Side-chain changes in a minibinder against a Streptomycetaceae carrier domain-containing protein

The starting design was a 63-residue minibinder that laid two helices against a mostly helical patch of its target, a carrier domain-containing protein from Streptomycetaceae.

Starting design: SNNMTPAEKDLLRRMITRVLRGLARIIDIFEKEYAREGKESTRQLIIAAKAVRDDLVEIKAGL

Target, possibly one domain of the full protein: MTPTEESLTALWTQALGAAPESVDTEFFAAGGTSLALVQLLAGVEDAWGVELPLDRLFAEGFSVRGAAAALDESLLGGLSAEELEVLQAELDGMSEDEVSALLGDAEAPSGQQA

In silico complex, binder last:
């Protein structure tokens, strides 16, 4: 399991009330509810400062593995110049330091500084 | 349920509202994609996302 998958597994466990059987376990099939989804997404934003890309998770399967892959891509600067421009517009209320940390530190939430 | 404090309900209401905004953006993206390409898989994603949205609207209203 990658560090991102380990962190997300903890959030999945918190939202579901039990650890998923594997990183491939689909969230809703494991008993995830719409309210549990809210808890999960809030936890991801709190830990990494970004929104999970729900469009990809719905399209590719809502699992720890899928969420970790999407999050790693977002944080490791896999974004095109156009995607970065859109992201910058959406994050306009965030500090430049928070944006730079997002782009430069995608593997774990351990960099949660004020 | 009636076991939540008003402050806890307000926090949950705010969290739900934030997710609803995200779902609205994503549904808009999927609907534009569907209008352009007409893929059945995209239509199924719209249905799934709207179901979660409708669920959360009802949960929020009951707080």
């Amino acid at each position: 399991m990658t560090p991102t998958e380990e962190s997300l597994t903890a959030l999945w466990t918190q939202a579901l009330g039990a650890a998923p059987e594997s990183v491939d376990t689909e969230f809703f099939a494991a008993g995830g509810t719409s309210l549990a989804l809210v808890q999960l997404l809030a936890g991801v934003e709190d830990a990494w400062g970004v929104e999970l890309p729900l469009d990809r998770l719905f399209a590719e399967g809502f699992s720890v593995r899928g969420a970790a892959a999407a999050l790693d891509e977002s944080l490791l600067g896999g974004l095109s110049a156009e995607e970065l421009e859109v992201l910058q517009a959406e994050l306009d209320g965030m500090s430049e330091d928070e944006v730079s940390a997002l782009l430069g530190d995608a593997e774990a939430p351990s960099g949660q500084q004020a | 349920s009636n076991n939540m404090t008003p402050a806890e309900k307000d926090l949950l209401r705010r969290m739900i509202t934030r997710v609803l905004r995200g779902l609205a953006r994503i549904i808009d993206i999927f609907e534009k994609e569907y209008a352009r390409e007409g893929k059945e898989s995209t239509r199924q994603l719209i249905i799934a996302a709207k179901a979660v949205r409708d669920d959360l609207v009802e949960i929020k209203a009951g707080l």

All structures and binding outcomes here were computed, and none came from an experiment.

Along the binder's first helix, Leu12, Met15, Ile16, Val19, Leu23, Ile26 and Phe30 covered a largely hydrophobic strip formed by target Leu35, Val38, Leu41, Leu54, Asp55 and Phe58. Binder Arg18 and Arg25 formed salt bridges with target Glu45 and Glu51, respectively. The second helix met target Ser34, Val38, Phe58 and Ala59. Each variant made one binder mutation in the working design, meaning the best design up to that point.

1. Leu23→Tyr changed a first-helix residue that rested against target Leu54 and Phe58. The variant ranked far lower than the starting design. It could not be placed on the target with confidence, so its contacts were uncertain, but the larger, more polar ring may not have fitted this hydrophobic spot.

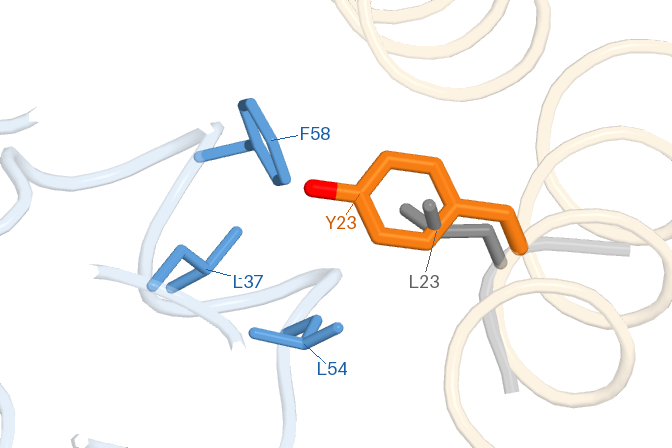
Leu23→Tyr laid onto the earlier design's pose, with the old side chain gray, the new one orange, and target Leu37, Leu54 and Phe58 blue. In every panel, a dashed line is a polar contact in that particular model; some don't hold up in repeat predictions, and the text doesn't count them.

2. Met15→Asp replaced a first-helix side chain lying against target Val38. Predicted affinity increased greatly, and this became the working design. The aspartate only grazed target Val38 and Ala42, suggesting that the position suited a charged, water-exposed group better than a long hydrophobic one.

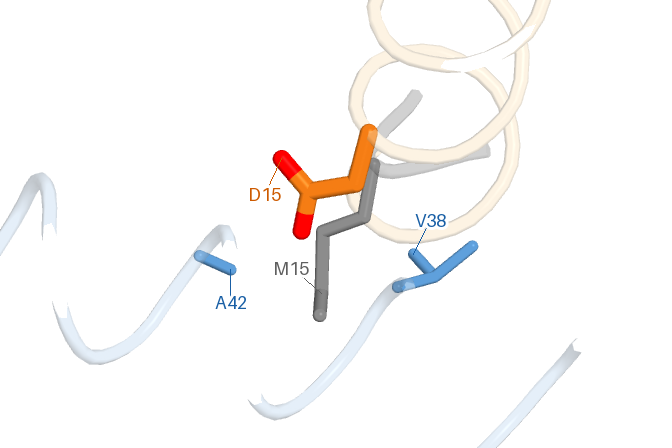
Met15→Asp beside target Val38 and Ala42.

3. On the second helix, Leu56→Ile altered a contact with target Ser34 and Val38. The ranking stayed about level, and leucine was retained. Isoleucine met the same partners, while binder Ile59 gained contacts with target Ser34 and Leu35. Either isomer seemed adequate.

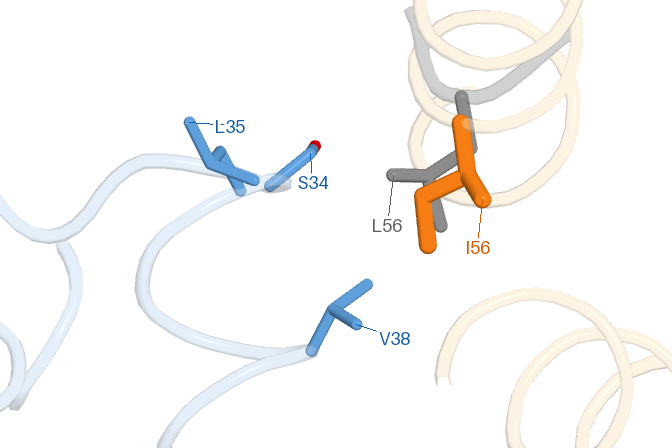
Leu56→Ile with target Ser34, Leu35 and Val38.

4. Val52→Ala shortened a second-helix residue touching target Phe28 and Ser34. The mutation was predicted to impair binding. Alanine lost the target's Phe28 and scarcely reached its Ser34, probably leaving a gap that valine's branches had filled.

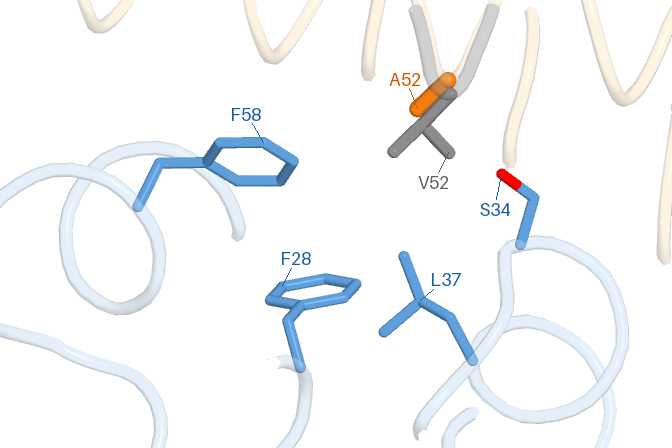
Val52→Ala among target Phe28, Ser34, Leu37 and Phe58.

5. Val19→Met lengthened a first-helix side chain seated on target Val38 and Leu41. Predicted affinity hardly moved, so valine stayed. Methionine kept both partners and also reached target Leu37 and Leu54, though the cost of ordering a flexible chain may have offset the extra contact.

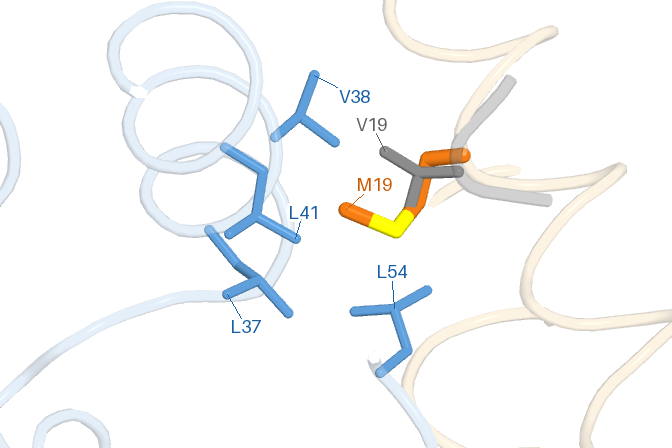
Val19→Met with target Leu37, Val38, Leu41 and Leu54.

6. Leu23→Pro removed the leucine lying against target Leu54 and Phe58. The modelled interaction got much weaker. Proline just brushed target Leu54, and binder Phe30 lost target Phe58, although binder Ile59 picked up target Leu35. Lacking a backbone amide hydrogen, proline probably disturbed the helix as well as giving up leucine's fit.

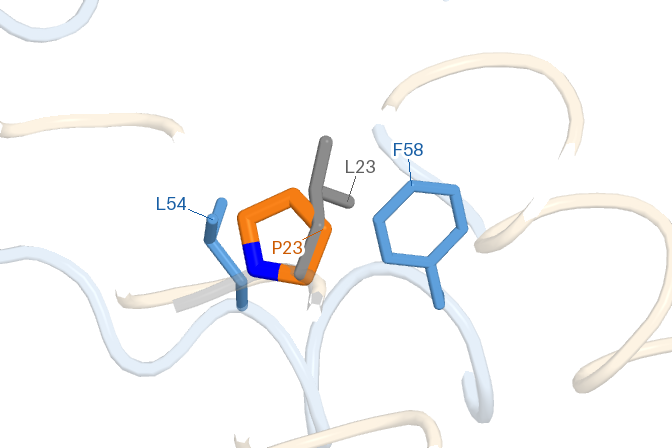
Leu23→Pro facing target Leu54 and Phe58.

7. Asp15→Tyr put an aromatic ring where aspartate had skimmed target Val38 and Ala42. This variant was predicted to bind far more weakly. Yet tyrosine contacted target Val38, Leu41, Ala42 and Glu45, hydrogen-bonding to that glutamate and the Leu41 backbone, and binder Ile59 reached target Leu35. These gains did not explain the result; losing the charged group may have mattered more.

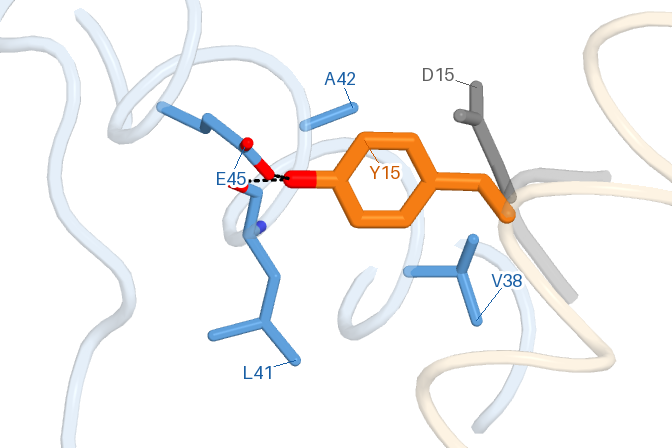
Asp15→Tyr alongside target Val38, Leu41, Ala42 and Glu45.

8. Ile16→Lys brought a charge to a first-helix position resting on target Val38. Predicted affinity decreased sharply. Lysine still touched that valine, so the likely cost was holding a long, charged side chain against a hydrophobic surface without an acidic partner.

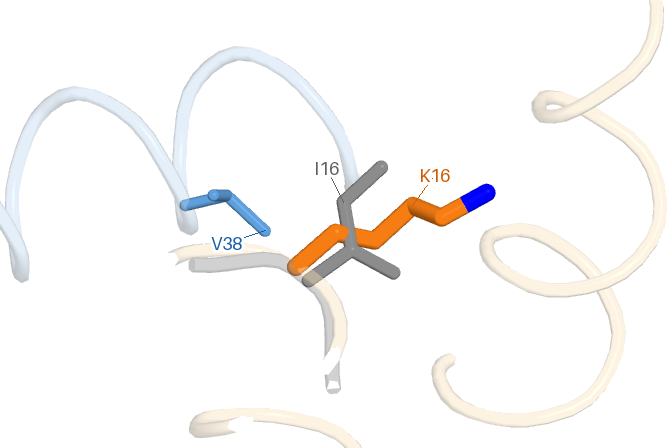
Ile16→Lys next to target Val38.

9. Ile26→Arg replaced a first-helix residue that, in the working design, met target Leu54, Asp55 and Phe58. The variant ranked much lower. Arginine formed a salt bridge with target Asp55 but lost both hydrophobic partners, perhaps because it was too large for the space.

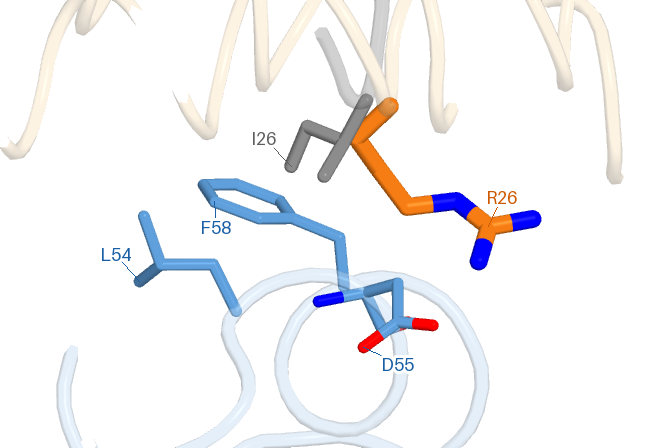
Ile26→Arg with target Leu54, Asp55 and Phe58.

10. Val19→Ser placed a small polar group where valine contacted target Val38 and Leu41. The modelled interaction was essentially unchanged, and the mutation was not kept. Serine made only glancing contact with that pair. Since methionine had also been neutral, the position appeared permissive.

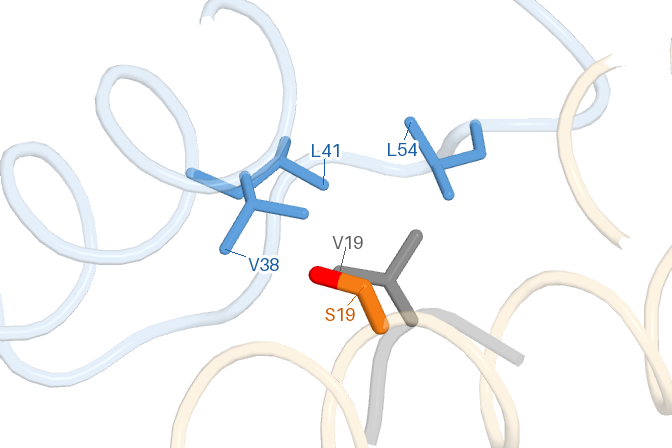
Val19→Ser near target Val38, Leu41 and Leu54.

11. Ile26→Ala left just a methyl group where isoleucine touched target Leu54, Asp55 and Phe58. The variant was predicted to bind far more tightly and became the working design, with Asp15 carried along. Alanine still met target Leu54 and Asp55, and binder Ile29 now reached that aspartate too, while binder Arg18 lost its salt bridge to target Glu45. Less bulk plausibly let the helix settle more comfortably against the target.

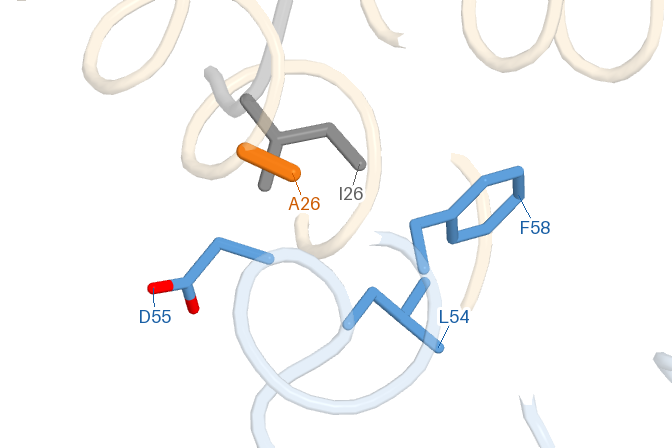
Ile26→Ala facing target Leu54, Asp55 and Phe58.

12. Ile16→Thr set a smaller, similarly branched residue at the contact with target Val38. It ranked about even with the new working design and was not adopted. Threonine touched the valine only lightly, and binder Arg18 switched its salt bridge from target Glu51 to Glu45. A compact, uncharged side chain apparently sufficed.

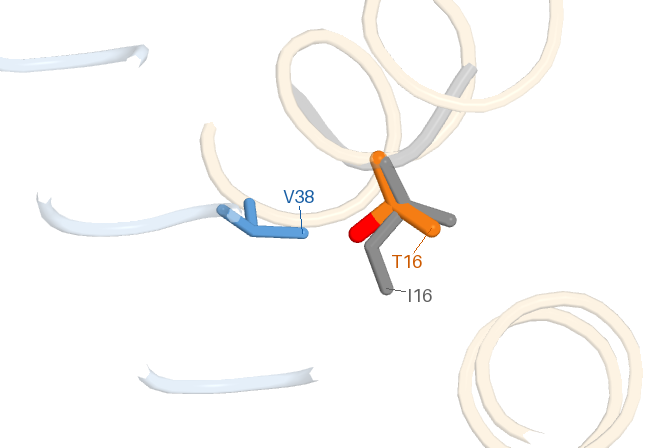
Ile16→Thr beside target Val38.

13. Ile29→Asn changed the first-helix residue that had recently come to rest on target Asp55. Predicted affinity held steady, and isoleucine remained. Asparagine hydrogen-bonded to the same aspartate, probably an even trade for the lost packing.

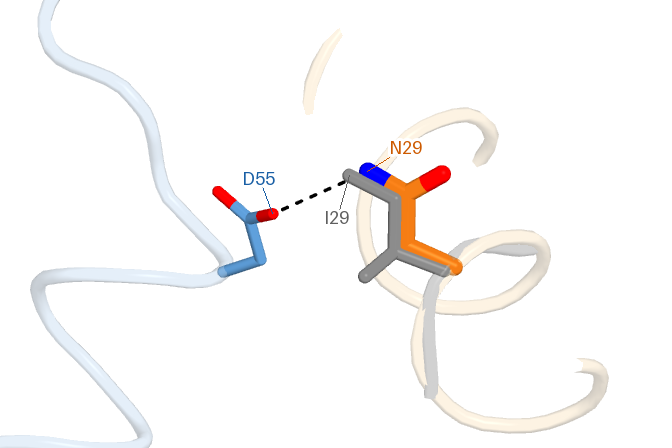
Ile29→Asn with target Asp55.

14. Ile16→Tyr enlarged the side chain sitting on target Val38. The modelled interaction got weaker. Tyrosine contacted both target Val38 and Leu35, but binder Leu12 lost its own hold on Leu35, suggesting that the ring crowded out a useful neighbour.

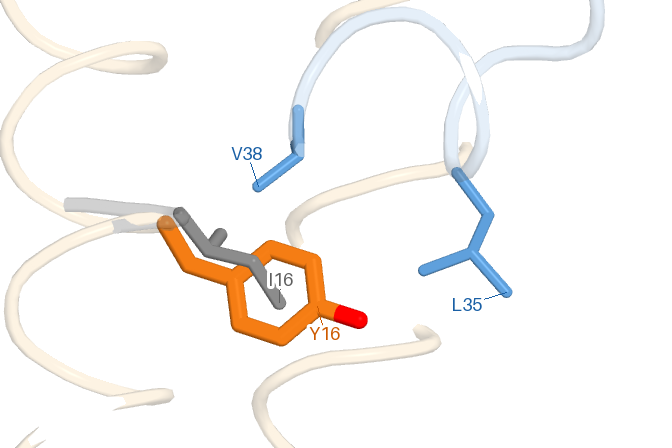
Ile16→Tyr near target Leu35 and Val38.

15. Asp15→Arg reversed the charge of a residue that by now lay against target Ala42. The ranking showed little change, so aspartate stayed. Arginine kept that contact and formed a salt bridge with target Asp46, while binder Arg18 regained its bridge to target Glu45. Considering methionine and tyrosine as well, carrying a charge seemed to matter more here than its sign.

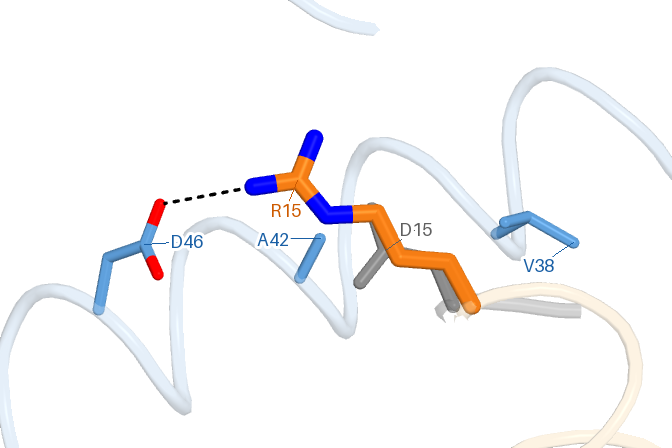
Asp15→Arg with target Val38, Ala42 and Asp46.

16. Phe30→Tyr added a hydroxyl to the first-helix ring touching target Asp55 and Phe58. The variant was predicted to bind about as tightly and was set aside. Tyrosine stayed against target Asp55 and hydrogen-bonded to its backbone, possibly compensating for lost contact with target Phe58.

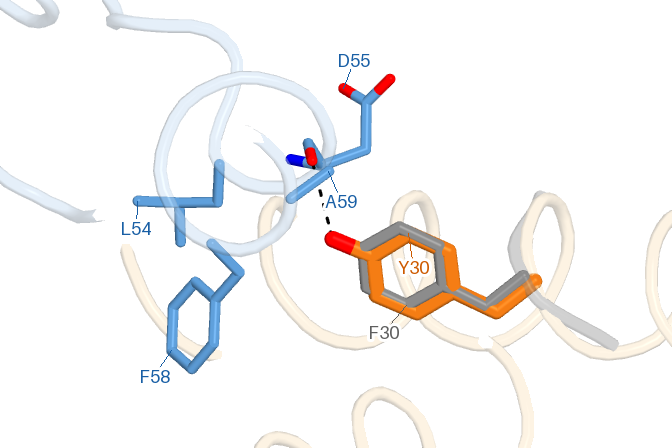
Phe30→Tyr among target Leu54, Asp55, Phe58 and Ala59.

17. Asp10→Glu extended a first-helix residue that had no consistent partner on the target. Predicted affinity was much the same, and aspartate was kept. Glutamate also stayed clear of the target, which probably explained the neutral result.

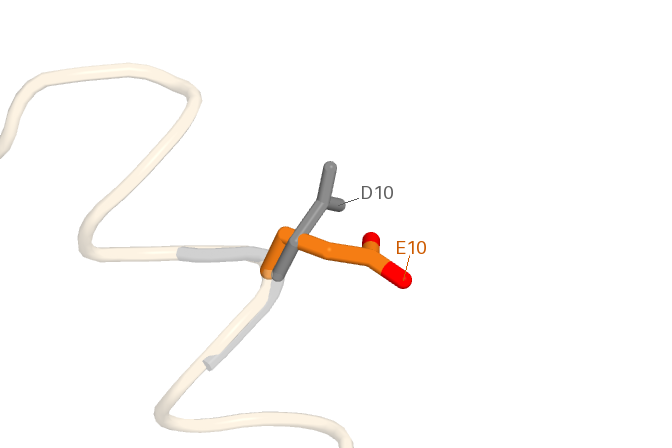
Asp10→Glu, with no target residue near enough to draw.

18. Arg18→Lys altered a first-helix residue that touched target Glu45 and Glu51 and formed a salt bridge with the latter. The modelled interaction remained comparable, leaving arginine in place. Lysine paired with target Glu45 instead, so either glutamate seemed a serviceable partner.

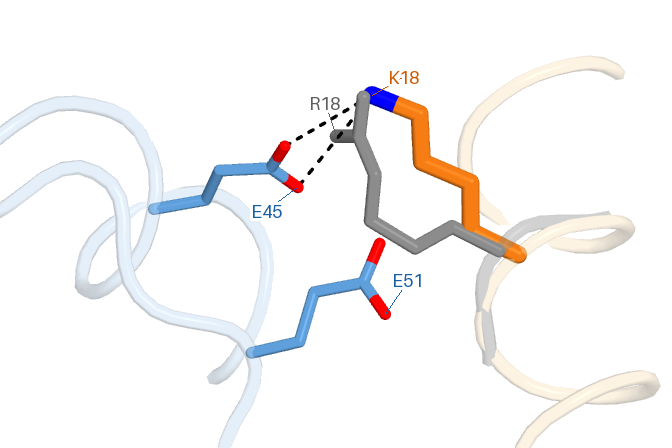
Arg18→Lys with target Glu45 and Glu51.

19. Ala49→Ile added bulk at a second-helix contact with target Phe58. It ranked roughly level and was not carried forward. Isoleucine kept that contact and binder Phe30 gained target Ala59, but binder Ala48 and Val52 lost target Phe58, and binder Asp15 lost target Ala42. The larger residue apparently just redistributed the packing.

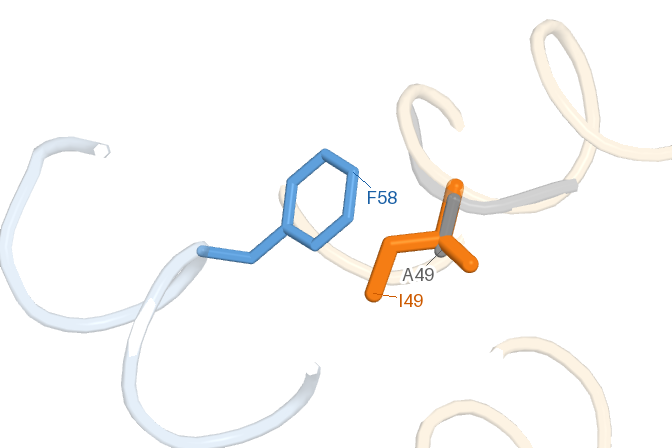
Ala49→Ile beside target Phe58.

The best design overall was Met15→Asp/Ile26→Ala, which ranked far higher than the start and had a confidently predicted interface.

Final sequence: SNNMTPAEKDLLRRDITRVLRGLARAIDIFEKEYAREGKESTRQLIIAAKAVRDDLVEIKAGL

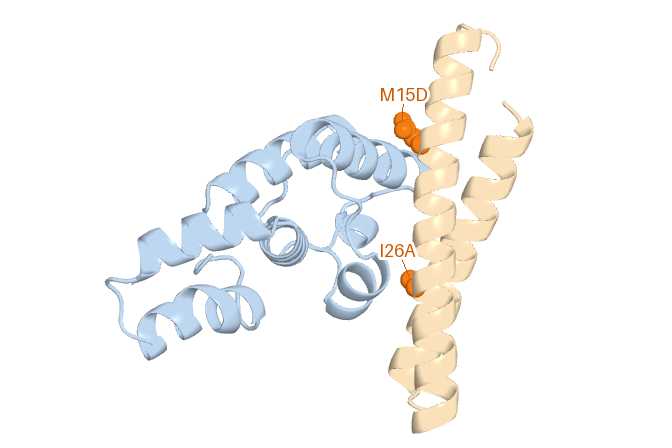
The final complex, with the target pale blue, the binder pale orange and the Met15→Asp/Ile26→Ala side chains as orange spheres.

The predictions favored hydrophobic side chains of the appropriate size at the core of the interface: binder Leu23 against target Leu54 and Phe58, binder Val52 against target Phe28, Ser34 and Phe58, and a compact, uncharged residue at binder position 16 over target Val38. They also favored a small alanine at binder position 26 and a charged residue, of either sign, at 15. Binder Arg18 and Arg25 supplied positive charge beside the target's glutamates, and binder Asp55 hydrogen-bonded to target Ser34, although the need for these polar contacts went untested. Binder positions 19, 29, 30, 49 and 56 tolerated the alternatives tried.

In the binder, the predictions argued against tyrosine or proline at 23, alanine at 52, lysine or tyrosine at 16, bulk at 26, and methionine or tyrosine at 15. Extra contacts alone were a poor guide, since both large gains in predicted affinity came from smaller side chains.